# Mutating a minibinder against a Methylobacterium surface protein

The target is an RT0821/Lpp0805 family surface protein from Methylobacterium.

Target sequence: MPLSLPGLDQEDWRRAHGVLGLALEPSGNGLRVRWDNPTTGRKGSIAPVALPIVREGRICRAFLATVEEAQRTAQVRGMACQQAGDDWEVTELER

Starting binder sequence: MRRPLSDYELYEIYFRLSRLIRAGDARGAARLYRRAEELIARMPERSPLADAIDRAWERFVRRRQ

Predicted structure:
């Protein structure tokens, strides 16, 4: 099972994961990218916090994720890596 | 700021190449790879991103066989 953000159900995670590329690839320009799930009322954001690095033939980038639900907010730092032609994979998560 | 600007351009090329590979656009990927090699040849030192670009292209070519 892949690493996931705290408190997210499967659809929340799918939406958050869907914006990793937009946030971490150059087209995002280092800006915070938001996602939301109207069904659950959860929302969050992902932003890069470092320049990309090369690790074992993959491009990796550190990020800060937020998750918001009602009056609660959580922040998680992580690392995601991508091999060309494949999707981004979250490889590390910490609080 | 010599190094961050050069690496960022290669980073952009890497992700453009990744998107072309994902789409199966072999001709587009080949054209981009040739342009990437021209840029890389002009750089005073070889970036680790250049190695990542080479491996991505080699993997794509191998999969097409």
């Amino acid at each position: 099972m892949p690493l996931s953000l705290p408190g997210l159900d499967q659809e929340d995670w799918r939406r958050a994961h869907g914006v990793l590329g937009l946030a971490l690839e150059p087209s995002g320009n280092g800006l915070r990218v938001r996602w939301d799930n109207p069904t659950t009322g959860r929302k969050g954001s992902i932003a890069p916090v470092a320049l990309p690095i090369v690790r074992e033939g993959r491009i990796c980038r550190a990020f800060l994720a937020t998750v918001e639900e009602a009056q609660r907010t959580a922040q998680v730092r992580g690392m995601a890596c991508q091999q060309a032609g494949d999707d981004w994979e979250v490889t590390e998560l910490e609080r | 700021m010599r190094r961050p600007l050069s690496d960022y351009e290669l980073y952009e090329i890497y992700f453009r190449l990744s998107r072309l590979i994902r789409a199966g656009d072999a001709r587009g990927a080949a054209r981009l790879y040739r342009r990437a090699e021209e840029l890389i040849a002009r750089m005073p030192e070889r970036s680790p991103l250049a190695d990542a670009i080479d491996r991505a292209w080699e993997r794509f070519v191998r999969r097409r066989q």

All structures and binding effects described here were predicted by computation, and none was measured in an experiment.

## Round 1: R19V+R22Q

The predicted verdict on R19V+R22Q was reduced binding. In the starting design, the first lead, binder R19 only grazed target E25, while binder R22 hydrogen-bonded to the backbone of target D86. The variant could not be placed reliably. Removing two positive charges near acidic residues may have hurt, but the mutations were not separated here.

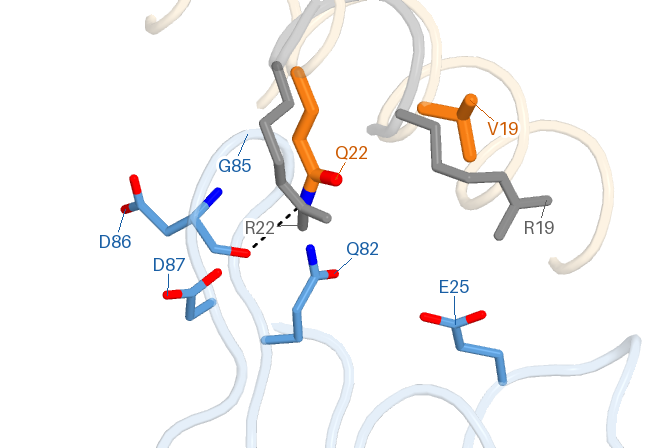
R19V+R22Q near target E25, Q82, G85 and D86, with old side chains in gray, new ones in orange and target residues in blue. In every panel, a dashed line is a polar contact in that particular model; some don't hold up in repeat predictions, and the text doesn't count them.

## Round 2: F15Y

Should F15Y be adopted, the model indicated, the target would be held more weakly. Binder F15 lay against target E25, P26, I59, Q82 and W88. The tyrosine variant had no dependable bound structure, so one can only infer that these surroundings did not readily accommodate an added hydroxyl.

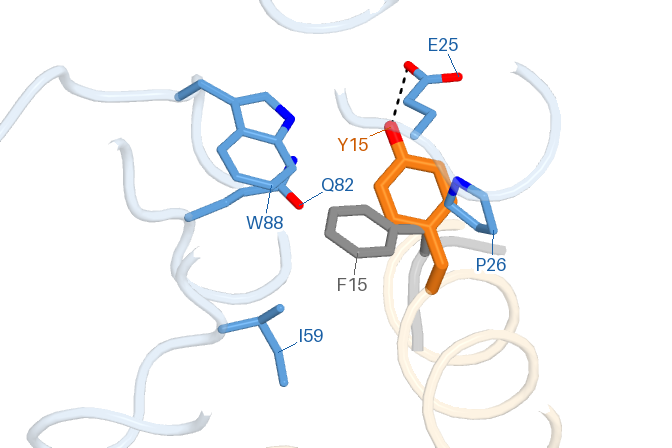
F15Y with target E25, P26, I59, Q82 and W88.

## Round 3: R19N

Modeled next was R19N, which appeared to leave binding essentially unaffected. Asparagine, like arginine, merely brushed target E25, and binder Y14 gained a hydrogen bond to target Q82. Position 19 seemed peripheral, which cast suspicion on R22Q in round 1, although valine itself was never tested alone. The lead was unchanged.

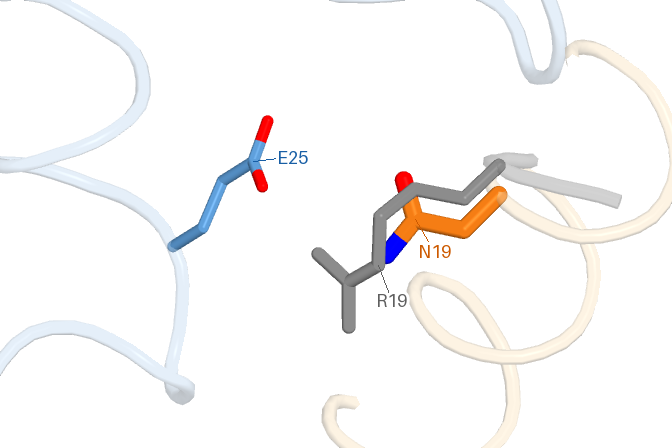
R19N beside target E25.

## Round 4: F15I+A56R

The computed outcome of F15I+A56R was a large loss of engagement. Binder F15 had covered the patch around target P26 and W88, whereas binder A56 hardly reached target A84. No trustworthy complex emerged. Isoleucine lacks the ring's broad face and arginine needs far more room than alanine, so either could have been responsible.

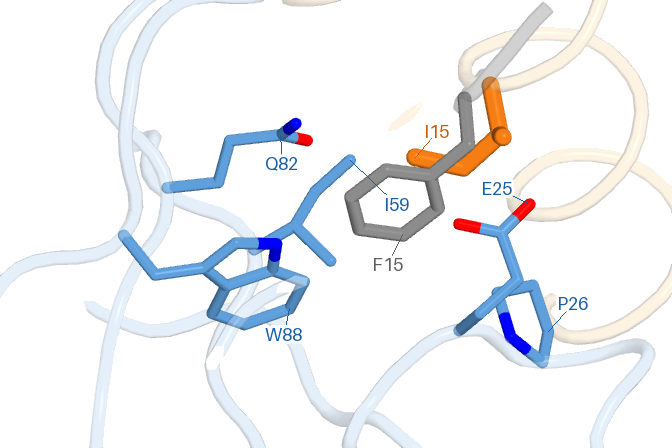
F15I with target E25, P26, I59, Q82 and W88.

## Round 5: Y14R+R59H

The Y14R+R59H variant was predicted to bind more weakly than the current lead. Binder Y14 had rested on target I59 and A84 and hydrogen-bonded to the Q82 and A84 backbone. Binder R59 had touched target Q83, bonded to the A84 backbone and formed a salt bridge with D86. Both mutations thus disturbed the grip on one stretch of the target, and the resulting pose was uncertain.

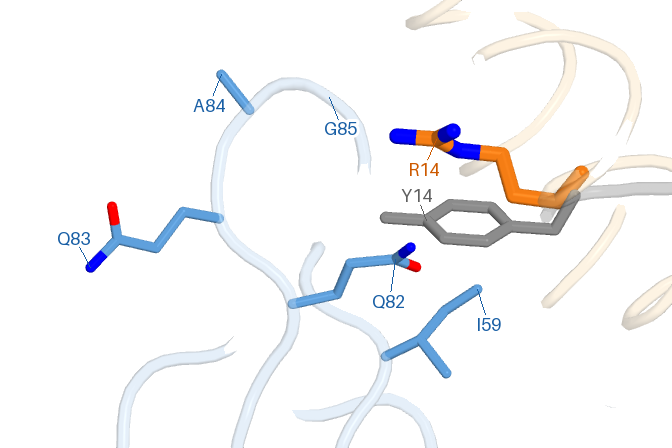
Y14R with target I59, Q82, Q83, A84 and G85.

## Round 6: Y11F+Y14I

According to the model, Y11F+Y14I weakened the interface. Binder Y11 had nestled among target E25, P26, P52 and I59, hydrogen-bonding to R61 and the L24 backbone. The pair removed the hydroxyls at binder positions 11 and 14, along with the ring at 14, and left no reliable structure to show which loss mattered.

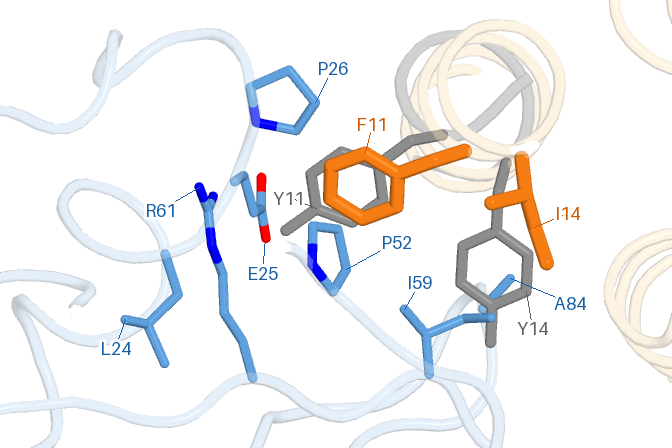
Y11F+Y14I with target L24, E25, P26, P52, I59, R61 and A84.

## Round 7: Y11F

For Y11F alone, the predicted verdict was unchanged binding. Phenylalanine kept contact with target P26, P52 and I59 but gave up the hydrogen bonds and the contact with E25, while binder R59 left target Q83. The hydroxyl therefore seemed dispensable, pointing to Y14I, alone or in combination, as the liability in round 6. The starting design remained the lead.

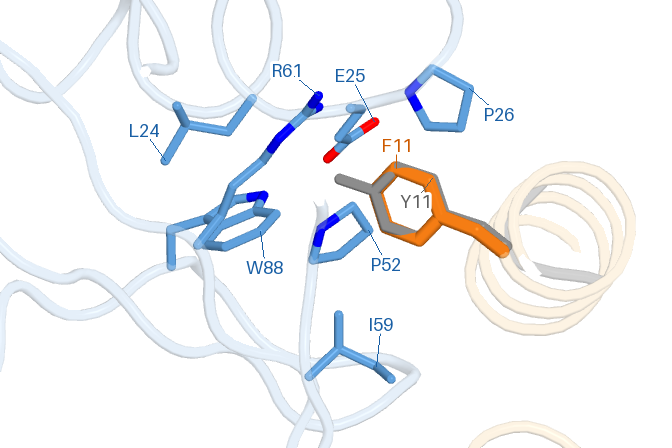
Y11F with target L24, E25, P26, P52, I59, R61 and W88.

## Round 8: R59M

With R59M, the target was expected to be held about equally tightly. Methionine still touched target Q83 but lost the A84 backbone bond and the D86 salt bridge, while binder Y14 gained a hydrogen bond to target Q82. Exposed polar pairs often contribute little because water competes for them, which may explain the tolerance. The mutation was not kept.

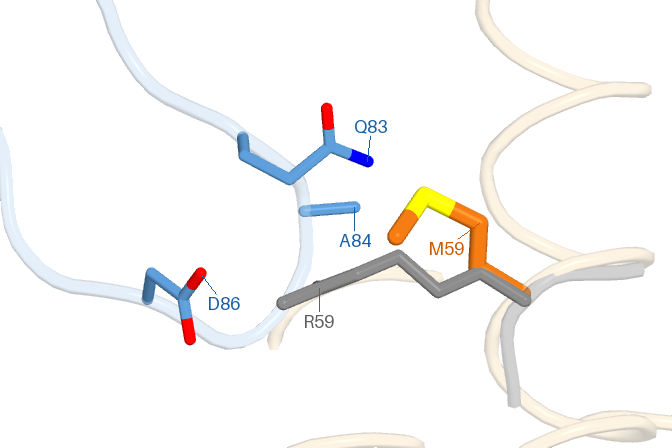
R59M with target Q83, A84 and D86.

## Round 9: Y14K+L49F

Y14K+L49F appeared in the model to enhance binding and became the current lead. Binder K14 retained contact with target I59 and replaced the tyrosine's backbone bonds with a hydrogen bond to Q82 and a salt bridge to D86. Binder F49 extended leucine's footprint on target V54 and I59 to P52 and I53.

The pose also shifted. Binder Y8 reached target P52, binder S18 traded target A84 and G85 for a hydrogen bond to D86, and binder R22 formed a salt bridge with that aspartate. Binder F15 left target I59. Better charge pairing and wider nonpolar contact were both plausible causes, and neither mutation was isolated.

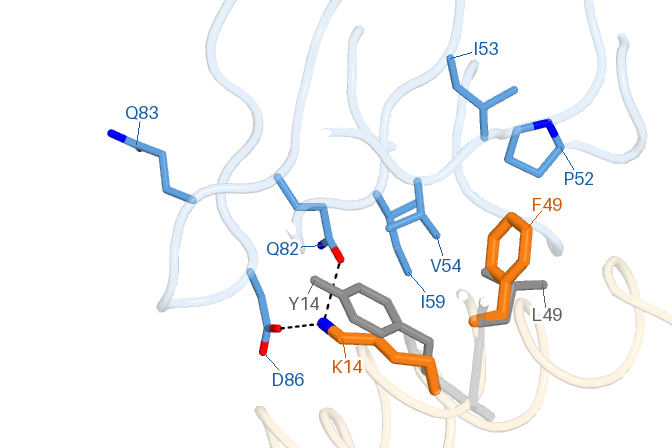
Y14K+L49F with target P52, I53, V54, I59, Q82 and D86.

## Round 10: Y8E+R55G

The predicted result of Y8E+R55G was a steep loss of engagement. Binder Y8 had leaned on target L51 and P52, and binder R55 on target G57. The variant found no convincing placement. Glutamate is a poor partner for a nonpolar surface, and glycine both removes a side chain and tends to loosen a helix, so both were suspect.

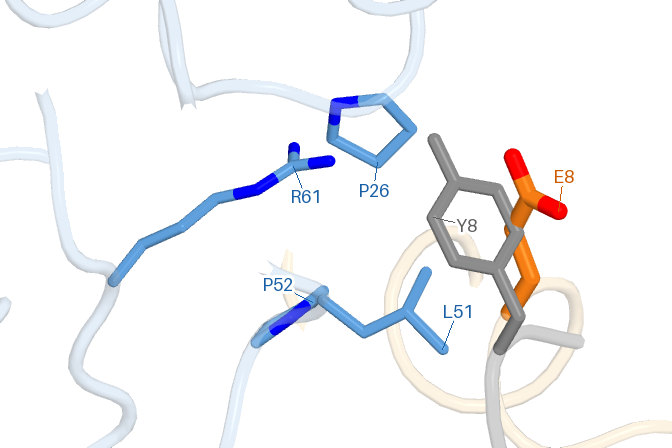
Y8E with target P26, L51, P52 and R61.

## Round 11: K14E+F49Y

Computed binding of K14E+F49Y was far weaker than that of the current lead. The pair put a negative charge where binder K14 had paired with target D86, and a hydroxyl where binder F49 had met target P52, I53, V54 and I59. Charge repulsion and burial of a polar group were reasonable explanations, though no firm pose supported either.

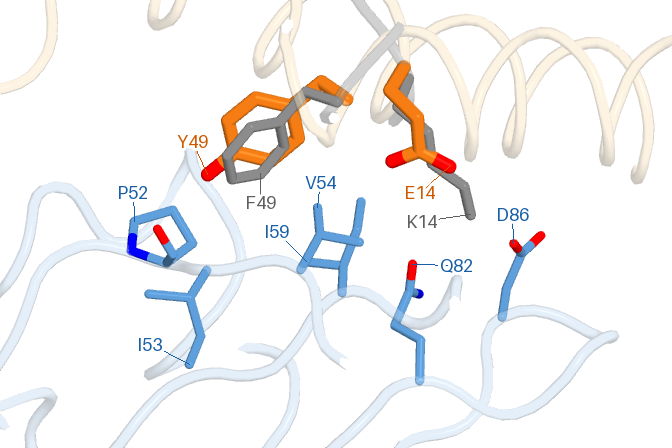
K14E+F49Y laid onto the earlier design's pose, with target P52, I53, V54, I59, Q82 and D86.

## Round 12: Y11W+F49R

The model indicated that Y11W+F49R severely weakened the interface. Binder Y11 and F49 had shared target P52 and I59. Tryptophan may have been too bulky for that site, and arginine brought a charge to a hydrophobic patch. The bound arrangement was unresolved, as was each mutation's share of the loss.

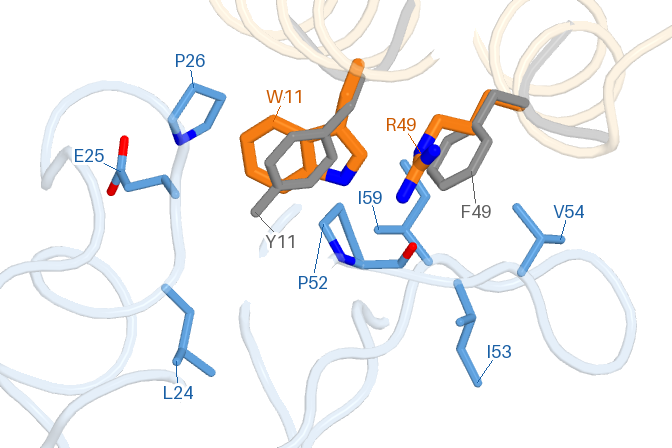
Y11W+F49R laid onto the earlier design's pose, with target L24, E25, P26, P52, I53, V54 and I59.

## Round 13: Y8V+F15L

The predicted verdict on Y8V+F15L was sharply reduced binding. Binder Y8 had covered target L51 and P52, and binder F15 had covered target E25, P26, Q82 and W88. No credible complex was obtained. Both replacements were hydrophobic but smaller, suggesting that ring size or shape mattered at one or both positions.

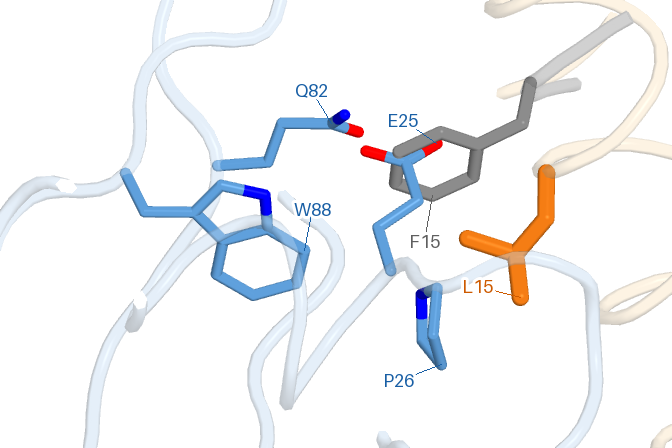
F15L with target E25, P26, Q82 and W88.

## Round 14: Y11F

Introduced into the current lead, Y11F was predicted to hold the target more tightly and was carried forward. Binder F11 lost the bond to the target L24 backbone, kept E25, P26, P52 and I59, and added W88. Binder Y8 and K14 gained bonds to the backbone of target P26 and G85, respectively. Meanwhile, K14 lost its D86 salt bridge, and binder F15 withdrew from target Q82 and W88.

The same mutation had been neutral in round 7. Since then, Y11 had lost its bond to target R61, perhaps leaving the hydroxyl less able to repay the cost of burial.

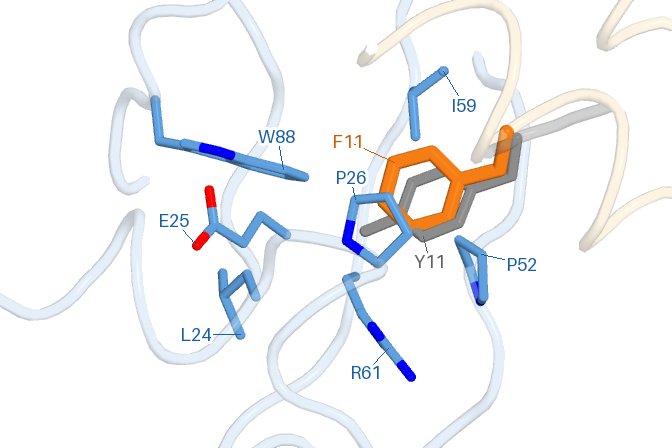
Y11F with target L24, E25, P26, P52, I59, R61 and W88.

## Round 15: A52F

When A52F was modeled, it appeared to impair binding. Binder A52 had touched only target I59, whereas phenylalanine also reached V54, G57 and R58. Binder K14 regained its salt bridge, but the new backbone bonds from binder Y8 and K14 disappeared, as did the contact of binder R55 with target G57. The larger ring may have enlarged its own footprint by nudging its neighbors out of place.

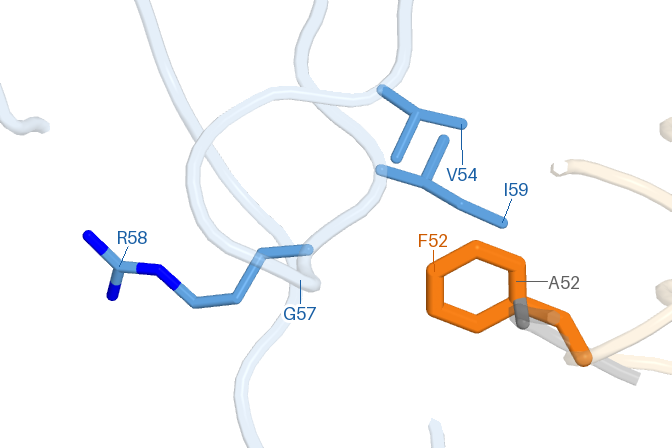
A52F with target V54, G57, R58 and I59.

## Round 16: F15Y+S18L

The computed outcome of F15Y+S18L was improved engagement, making this the current lead. Binder Y15 kept the contacts with target E25 and P26, added D86, and hydrogen-bonded to Q82 and W88. Binder L18 settled against target G85 and D86, where serine had scarcely reached D86. Binder K14 lost contact with target I59.

F15Y alone had been unfavorable in round 2. The altered pose may now have offered its hydroxyl suitable partners, or leucine may have supplied the gain.

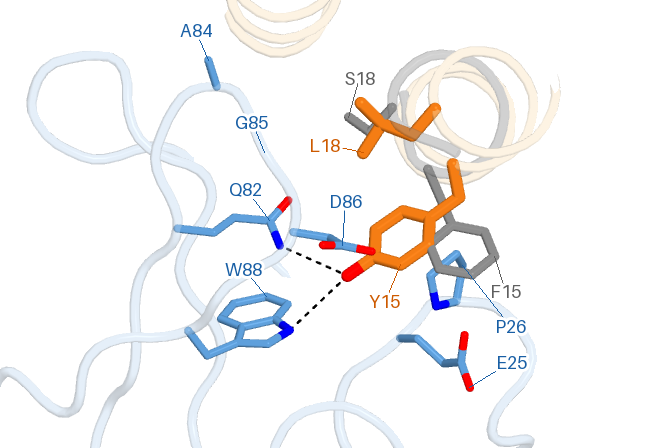
F15Y+S18L with target E25, P26, Q82, G85, D86 and W88.

## Round 17: E12M+R22H

The E12M+R22H variant was predicted to bind far more weakly than the current lead. Binder E12 had touched target P26, and binder R22 had formed a salt bridge with target D86. Histidine is shorter than arginine and mostly neutral, so that bridge was probably lost. With no reliable pose, however, methionine could not be cleared.

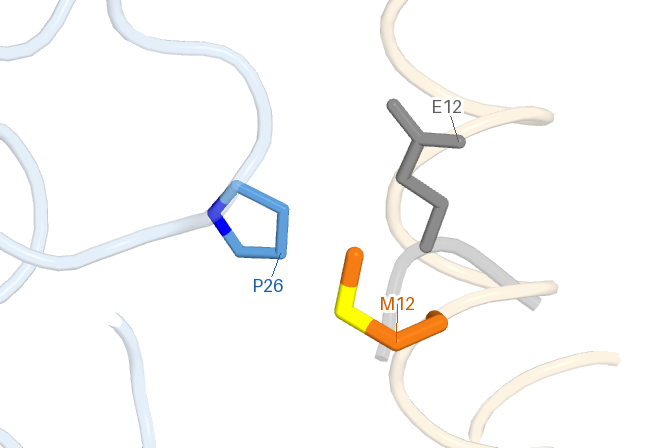
E12M beside target P26.

## Round 18: F11Q+L18D

In the model, F11Q+L18D greatly weakened the interface, and the binder's position became uncertain. Glutamine replaced the binder ring lodged among target P26, P52, I59 and W88. Aspartate replaced the binder leucine lying against target G85 and D86. Lost hydrophobic contact and repulsion from D86 could each have contributed.

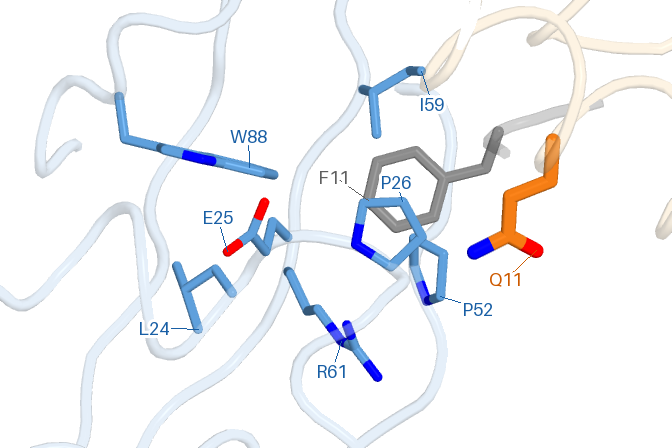
F11Q+L18D laid onto the earlier design's pose, with target L24, E25, P26, P52, I59, R61 and W88.

## Round 19: F11Y

The predicted verdict on F11Y was greatly reduced binding. Restoring the original hydroxyl to the binder ring that met target E25, P26, P52, I59 and W88 left no dependable complex. Tyrosine had been acceptable here earlier, so the intervening mutations had probably made the site less accommodating. Round 2 had also combined tyrosines at binder positions 11 and 15, hinting that the two were incompatible.

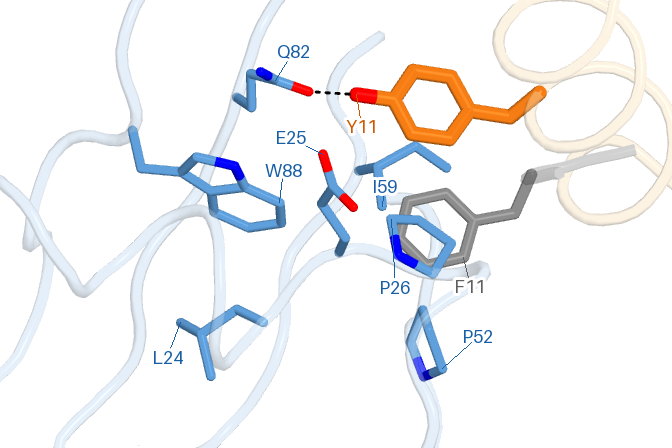
F11Y with target L24, E25, P26, P52, I59, Q82 and W88.

## The final design

The best design was the lead from round 16, carrying Y11F+Y14K+F15Y+S18L+L49F. Its interface was modeled with confidence, and its predicted binding was far better than that of the starting design.

Final binder sequence: MRRPLSDYELFEIKYRLLRLIRAGDARGAARLYRRAEELIARMPERSPFADAIDRAWERFVRRRQ

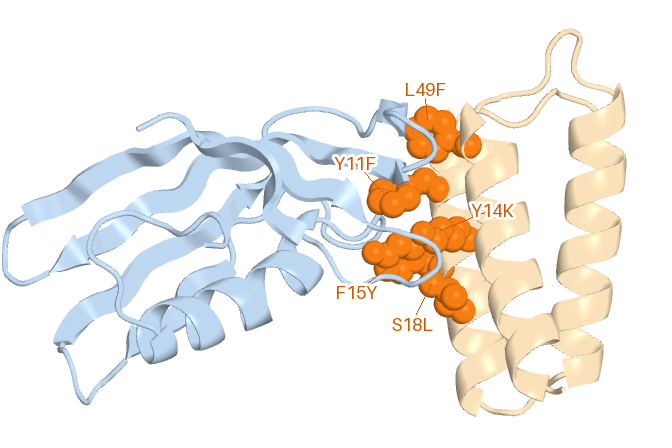
The whole final complex, with the target in pale blue, the binder in pale orange and side chains that differ from the start as orange spheres.

## What the target wants from a binder

The predictions favored aromatic rings on the target's largely nonpolar surface. In the binder's first helix, Y8 covered target P26, L51 and P52, and F11 sat among P26, P52, I59 and W88. From the third helix, binder F49 covered target P52 to V54 and I59, with a small alanine preferred over phenylalanine at binder position 52.

Along target Q82 to D86, the favored design used binder K14 for hydrogen bonds, L18 for close contact and R22 for a salt bridge. Binder position 15 appeared to need a ring, with tyrosine succeeding only alongside F11, K14, L18 and F49. Positions 19 and 59 tolerated single substitutions in the starting design.

The predictions argued against acidic residues facing target D86, polar or charged groups at binder position 49, smaller side chains in place of the rings, and loss of binder R22, though these warnings rested on paired mutations. The more direct evidence was against extra bulk at binder position 52 and, once the surrounding residues had changed, against a hydroxyl at position 11.